Questions and answers on a nanobody facing a bacterial TNase-like domain

How does a small protein hold on to a surface where greasy patches sit between charged groups? That is the problem posed by this site on a TNase-like domain-containing protein from Bacteria. Its helices offer leucine, isoleucine and alanine side chains, but acids and arginines stand close by, and the neighboring loops add polar groups and exposed backbone. A binder has to cover the greasy parts without stranding the polar ones. The binder here is a nanobody, altered step by step, with each candidate built on the running best. None of these proteins has been made or tested in a laboratory: the structures and the effects on binding are all computed.

Target sequence: MSYKYEYTNCKVKKIVDGDTIDIDIDLGFDCWLHNQRIRLAGIDTPESRTRNIDEKALGLAAKRRLKEVCKGTIKLVSHGRDKYGRILGTIFTPEGTDICFLLIEEGHAVEYHGGTKKIWA
Starting nanobody sequence: QVQLVESGGGLVQAGGSLRLSCAASGSSISNYFIGWYRQAPGKQRDFLAVITRIDTTYYADSVKGRFTISRDNAKNTAYLQMNSLKVEDTAVYYCAALQFRGGVTAYWGQGTQVTVSS

Co-folded model of the target and the binder:
């Protein structure tokens, strides 16, 4: 059985990139995890802090779109942490819209395929 | 694969308006984000505006409120409406068809000159 942890009251503090946000997570009982970095699970978006003007334009569009859809409270579904200590998560609007899926549908993100294994010869 | 040709550039007085067109062939623009950029002599190419596949638009701060990006998928053409033009807007203007598929692919037009005189 895989564990699924859901946090229905999260406040967005910063949009770092089109696939990365910082949030405060309500744990209940007046306990909060503050300023937690979330990597959006299963997607990749263009980098907004690159010298490549084409990628930067697309990255800024994705970042601004994420800011638009993350106004106010969001739900986090946690899938654990990555090797950098960020929470791997799927996020939802209060109305139940899967924000990760929305970004893919709008052309801001691609599904992350886990990469191609290098074949060691 | 997609080829882009800009048109509509020229000489215009400051305060004037101009509409640039970006005609595509070889593929439908509905498959791409379309961006507009410009490059003044001796400067790097600057981002101006982008329109997504669902017609959401984003602008550089320097042109927000003055420039409007749009497209007509039936004519396979994107547009840049430029109002309240300033001498500083003088540049070669480029459109680009953009895709993100784990990396960015960009297809560029050849550019159209816009010259704003005082």
């Amino acid at each position: 059985m895989s564990y699924k942890y859901e946090y229905t009251n999260c406040k967005v503090k910063k949009i770092v990139d089109g696939d990365t946000i910082d949030i405060d997570i309500d744990l209940g009982f007046d306990c909060w995890l503050h300023n937690q970095r979330i990597r959006l699970a299963g997607i990749d978006t263009p980098e907004s802090r690159t010298r490549n003007i084409d990628e930067k334009a697309l990255g800024l569009a994705a970042k601004r779109r994420l800011k638009e859809v993350c106004k106010g409270t969001i739900k986090l579904v946690s899938h654990g942490r990555d090797k950098y200590g960020r929470i791997l998560g799927t996020i939802f609007t209060p109305e139940g819209t899967d924000i990760c899926f929305l970004l893919i549908e709008e052309g801001h993100a691609v599904e992350y395929h886990g990469g191609t294994k290098k074949i060691w010869a | 694969q997609v080829q882009l040709v800009e048109s509509g550039g020229g000489l215009v007085q400051a305060g004037g308006s101009l509409r640039l067109s970006c005609a595509a062939s070889g593929s439908s623009i509905s498959n791409y984000f379309i961006g507009w950029y410009r490059q003044a002599p001796g400067k790097q190419r600057d981002f101006l505006a982008v329109i997504t596949r669902i017609d959401t638009t984003y602008y550089a701060d320097s042109v927000k409120g003055r420039f409007t990006i749009s497209r007509d998928n039936a004519k396979n053409t994107a547009y840049l409406q430029m109002n309240s033009l300033k001498v500083e807007d003088t540049a070669v203007y480029y459109c680009a068809a953009l895709q993100f598929r784990g990396g960015v692919t960009a297809y560029w037009g050849q550019g159209t000159q816009v010259t704003v005189s005082s």

Residues are numbered sequentially along each chain, not by an antibody scheme. In the starting model, the nanobody's first binding loop places Phe33 against target Leu58, Gly107 and His108. Its second loop places Ile54 on target Glu106 and Tyr58 on target Ala61 and Arg64. Its third loop supplies Leu98, Phe100, Val104 and Ala106, which meet the target from Asp44 to Leu58 and at Val110.

Does the pair Thr56Ser and Phe100Tyr disrupt the nanobody's association with the target?
Result: No, association is predicted to be promoted, and both replacements enter the running best. Residue 56, in the second loop, has no steady target contact before or after. In the third loop, Phe100 lies against target Asp44, Thr45, Pro46 and Val110; Tyr100 keeps most of that packing and adds hydrogen bonds to Asp44 and to the backbone of Thr45. A ring with a polar end plausibly suits this mixed pocket, though the two replacements are not separated.

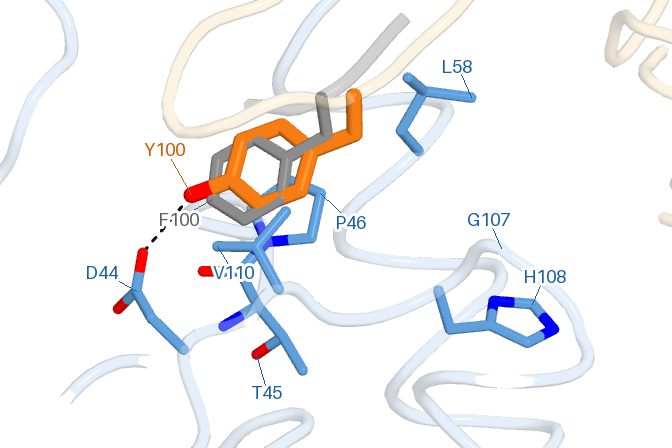
Close-up of Phe100Tyr, with the old side chain gray, the new one orange and target residues including Asp44, Thr45, Pro46 and Val110 blue. Here and below, any dashes link polar atoms that lie close in one sampled model; the description keeps to bonds found in a majority of the models.

Could you please describe how the Val104Ala variant fares against the target compared with the running best?
Result: It is predicted to fare better, and Ala104 is carried forward. Third-loop Val104 touches target Asp54, Glu55 and Leu58. The smaller Ala104 keeps the two acids but gives up Leu58, and the nanobody's Trp108 also loses its contact with Asp54. The contacts alone do not explain the gain; perhaps a smaller side chain simply fits more easily here.

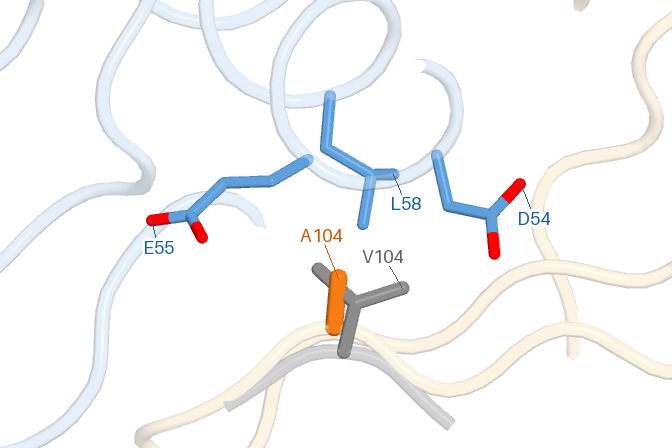
Close-up of Val104Ala beside target Asp54, Glu55 and Leu58.

How would binding to the target shift if the nanobody took on Tyr100Phe together with Ala104Val?
Result: It would probably weaken, so the running best stands. This candidate restores both earlier third-loop side chains. Phe100 still packs on target Asp44, Thr45, Pro46 and Val110 but has no hydrogen bond to Asp44, while Val104 regains Leu58. The lost polar contact may matter more than the regained greasy one, though the pair cannot be split here.

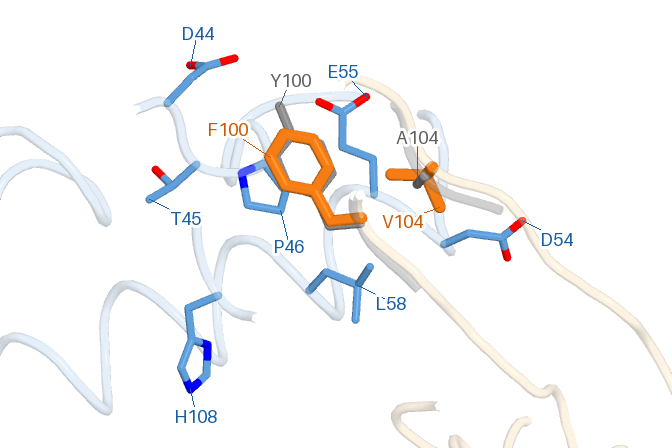
Close-up of Tyr100Phe and Ala104Val, with target residues including Asp44, Pro46, Asp54 and Leu58.

Does the nanobody bind the target better with Tyr58His and Tyr100Phe?
Result: No, worse, by the prediction, and neither replacement is kept. In the running best, second-loop Tyr58 packs on target Ala61 and Arg64 and hydrogen-bonds to Glu68. His58 touches only Leu60. At the same time, Phe100 again lacks the hydrogen bond to Asp44. Lost polar contacts at both places are a reasonable explanation, but the blame cannot be divided.

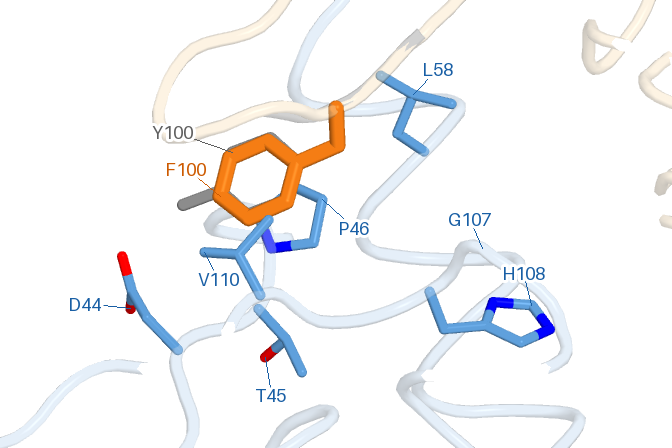
Close-up of Tyr100Phe, with target residues including Asp44, Thr45, Pro46 and Val110.

Does Phe33His disrupt the nanobody's association with the target?
Result: Yes, association is predicted to be strongly disrupted, and Phe33 stays. This first-loop residue lies on target Leu58, Gly107 and His108. His33 keeps Leu58 and gains a hydrogen bond to the backbone of Gly107, but loses its packing on His108. New contacts from the nanobody's Arg53 and Arg101 do not rescue the candidate. A more polar ring is probably a poor trade beside leucine.

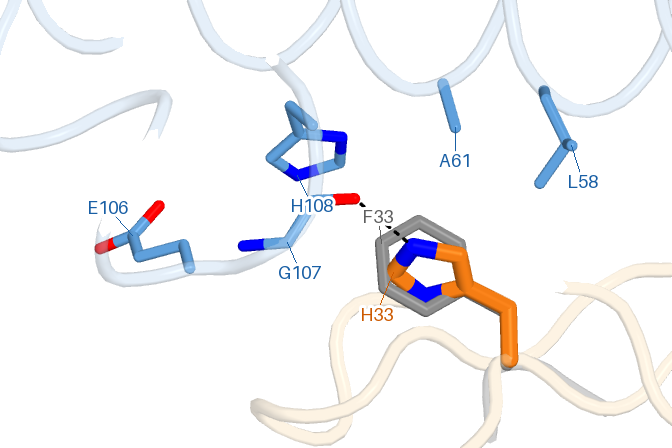
Close-up of Phe33His, with target residues including Leu58, Gly107 and His108.

Could you please describe how the variant with Val50Phe and Tyr100Asn fares against the target compared with the running best?
Result: It is predicted to fare far worse, and it is dropped. Val50, at the second loop, only grazes target Ala57 and Ala61, while Tyr100 holds the pocket around Asp44, Pro46 and Val110. The model of this candidate is too uncertain for its new contacts to be read. Asn100 lacks an aromatic ring to fill that pocket, and Phe50 is much bulkier than valine; either could contribute.

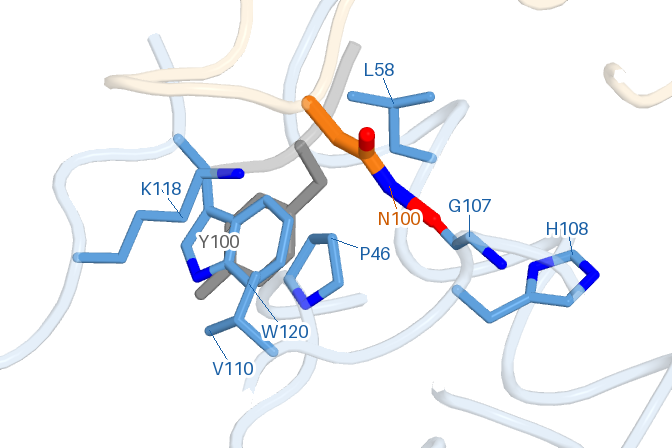
Close-up of Tyr100Asn, with target residues including Pro46, Leu58, His108 and Val110.

How would binding to the target shift if the nanobody took on Leu98Phe?
Result: It would probably weaken greatly, so Leu98 remains. This third-loop leucine sits on target Asp54 and Leu58. With phenylalanine there, the modelling settles on no dependable arrangement, so any replacement contacts are unknown. Since both side chains are greasy, the likelier difficulty is the larger size of the ring.

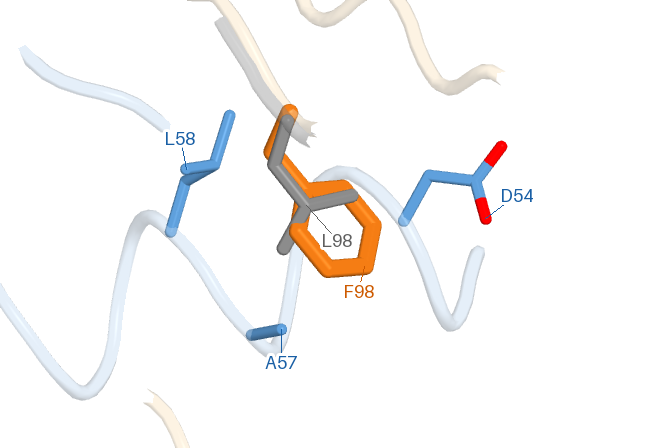
Close-up of Leu98Phe beside target Asp54, Ala57 and Leu58.

Does the nanobody bind the target better with Arg101Asn?
Result: No, about the same, according to the prediction, and the running best keeps Arg101. In that model, the third-loop arginine only brushes target Val110 and Lys118. Asn101 packs on Ile119 and Trp120 and hydrogen-bonds to the backbone of Trp120. These added contacts bring no predicted gain, and the model does not show why.

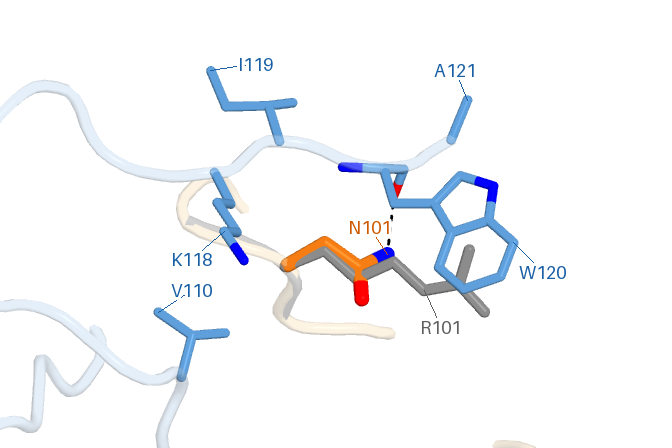
Close-up of Arg101Asn, with target residues including Val110, Lys118, Ile119 and Trp120.

Does the pair Phe33Thr and Tyr100Asn disrupt the nanobody's association with the target?
Result: Yes, a large disruption is predicted, and both replacements are discarded. Phe33 covers target Leu58, Gly107 and His108, and Tyr100 covers Thr45, Pro46 and Val110 while bonding to Asp44. No reliable pose emerges for the candidate. Two aromatic rings give way to small polar side chains, which probably leaves greasy surface uncovered, but the separate costs are unknown.

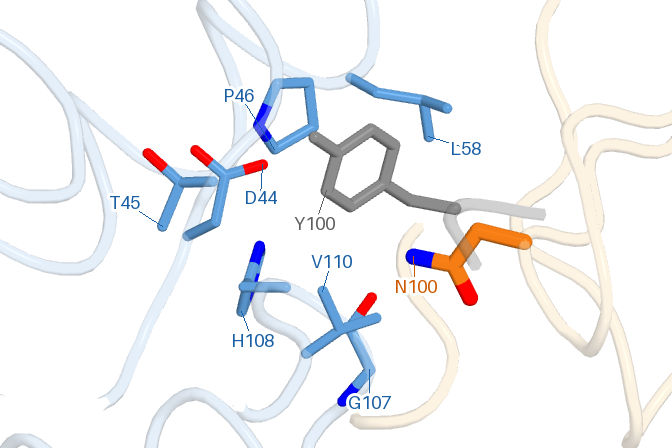
Close-up of Tyr100Asn, with the variant laid onto the earlier design's pose near target residues including Asp44, Pro46 and Val110.

Could you please describe how the Tyr58Met variant fares against the target compared with the running best?
Result: It is predicted to fare about equally, and Tyr58 is retained. The second-loop tyrosine packs on target Ala61 and Arg64 and hydrogen-bonds to Glu68. Met58 gives up the arginine and the hydrogen bond, packing instead on Leu60 and Ala61. Greasy contact with the helix may make up for the lost polar one.

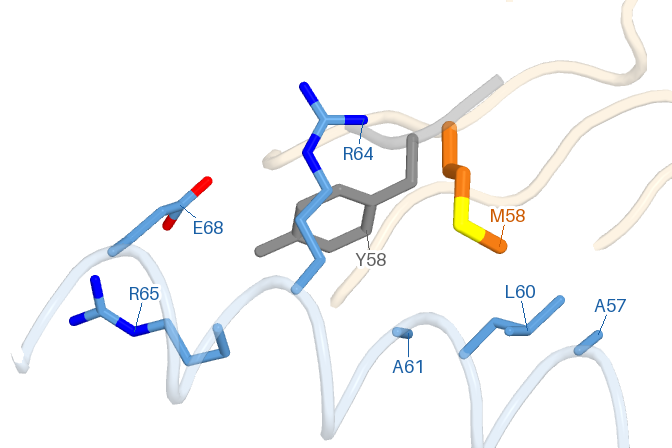
Close-up of Tyr58Met, with target residues including Leu60, Ala61, Arg64 and Glu68.

How would binding to the target shift if the nanobody took on Phe33Met?
Result: It would probably weaken, and Phe33 stays in the running best. Met33 still packs on target Leu58 and His108 but no longer on Gly107. Methionine is greasy but not aromatic, so the flat ring of phenylalanine seems to suit this first-loop position better.

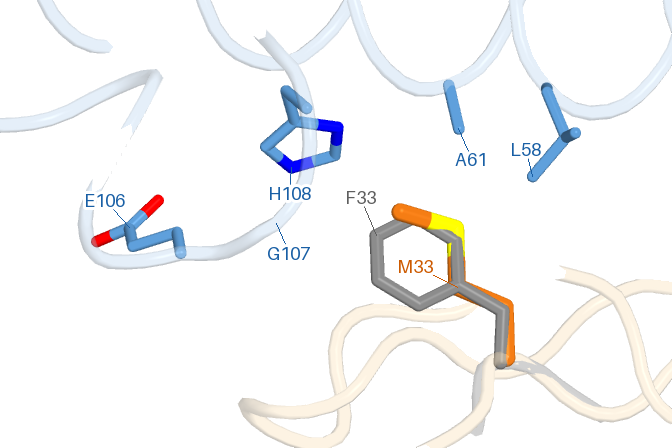
Close-up of Phe33Met, with target residues including Leu58, Gly107 and His108.

Does the nanobody bind the target better with Gly103Leu?
Result: No, about the same, as far as the prediction can tell, and Gly103 is kept. The third-loop glycine has no steady contact with the target, whereas Leu103 packs on Ile119. One greasy contact at this edge apparently adds little.

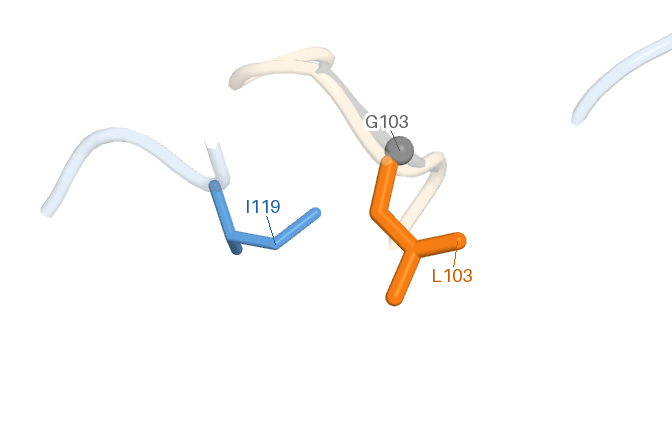
Close-up of Gly103Leu beside target Ile119.

Does the pair Ile54Leu and Gly102Thr disrupt the nanobody's association with the target?
Result: Yes, severely, in the prediction, and the running best is unchanged. Second-loop residue 54 packs on target Glu106 either way. In the third loop, Gly102 lightly touches Val110 and Lys117, while Thr102 packs on Ile119. Nothing in these contacts accounts for so large a loss, and the two replacements are not tested apart.

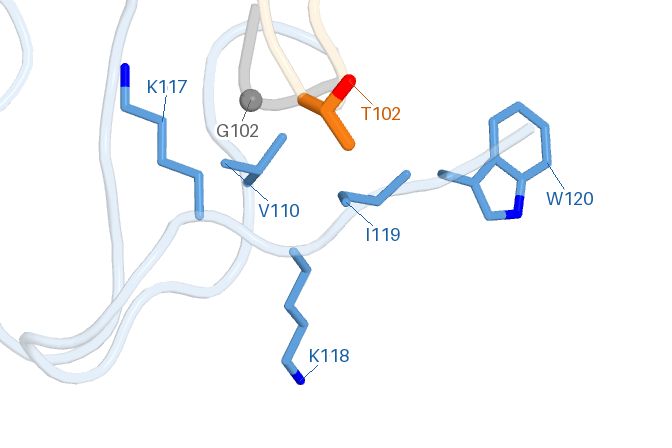
Close-up of Gly102Thr, with target residues including Val110, Lys117 and Ile119.

Could you please describe how the Gly102Trp variant fares against the target compared with the running best?
Result: It is predicted to fare worse, so Gly102 stays. The glycine's faint contacts with target Val110 and Lys117 give way to tryptophan packing on Lys118. So large a side chain may fit poorly in this part of the third loop, despite the contact it gains.

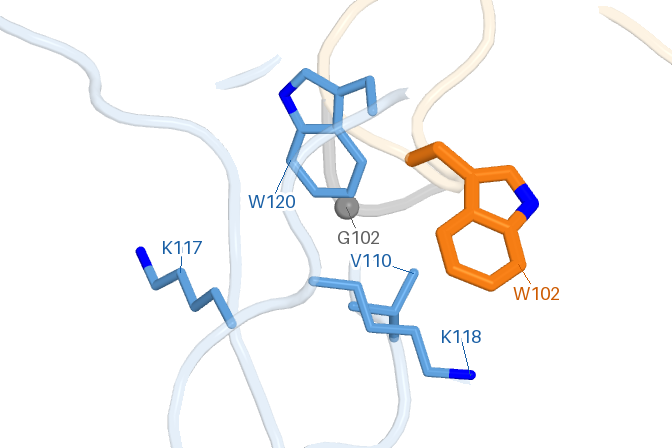
Close-up of Gly102Trp, with target residues including Val110, Lys117 and Lys118.

How would binding to the target shift if the nanobody took on Tyr58Glu?
Result: It would probably not shift, and Tyr58 is kept. Glu58 loses the contacts with target Ala61, Arg64 and Glu68 and packs on Leu60. Elsewhere in the nanobody, Phe33 gains Ala61, Phe47 gains Leu60 and Ile54 gains Arg65. Those gains may offset what the tyrosine gave.

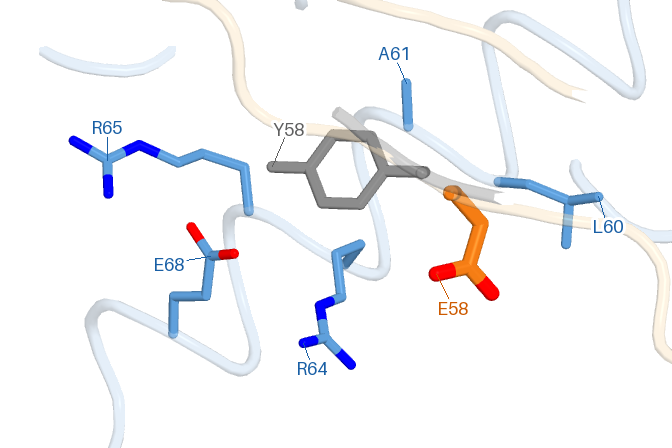
Close-up of Tyr58Glu, with target residues including Leu60, Ala61, Arg64 and Glu68.

Does the nanobody bind the target better with Thr52Ser?
Result: Yes, better, by the prediction, and Ser52 joins the running best. This second-loop residue merely skims target His108 before and after. The changes appear around it: Phe33 gains Ala61, Arg53 hydrogen-bonds to the backbone of Glu106 and Ser56 hydrogen-bonds to Glu68, while Tyr58 loses Ala61. The slightly smaller serine may let the loop settle differently.

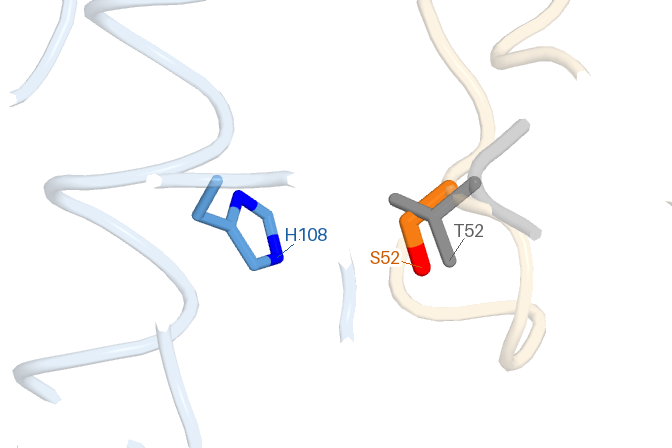
Close-up of Thr52Ser beside target His108.

Which design stands at the end? It is the one carrying Thr52Ser, Thr56Ser, Phe100Tyr and Val104Ala, and it is predicted to bind far better than the starting nanobody.

Final nanobody sequence: QVQLVESGGGLVQAGGSLRLSCAASGSSISNYFIGWYRQAPGKQRDFLAVISRIDSTYYADSVKGRFTISRDNAKNTAYLQMNSLKVEDTAVYYCAALQYRGGATAYWGQGTQVTVSS

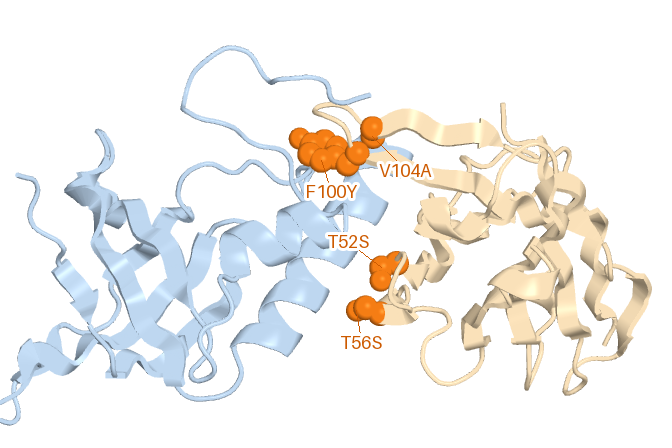
The whole final complex, with the target pale blue, the binder pale orange and the side chains that differ from the start shown as orange spheres.

What, then, does this target want from a binder? The predictions favor an aromatic, greasy side chain at position 33, over target Leu58 and His108: methionine is worse there and histidine far worse. They favor leucine at 98, against Asp54 and Leu58, and no larger ring. At 100, tyrosine looks best for the pocket formed by Asp44, Thr45, Pro46 and Val110, but every test of that position came with another replacement, so this lesson is less certain. At 104, beside Asp54 and Glu55, small alanine is favored over valine.

In the second loop, serine at 52 is favored over threonine. Ser56 reaches Glu68 in the final model, but its own effect is never isolated. Position 58 is forgiving, since methionine and glutamate both match tyrosine; histidine was tried only alongside Tyr100Phe. Positions 101 and 103 also tolerate the one change tried at each. At 102, glycine is favored over bulky tryptophan, while threonine's part in a poor pair is unclear. The broader caution is that an added contact is not always a predicted gain: cover the greasy helix with side chains that fit, and meet the nearby polar groups where the shape allows.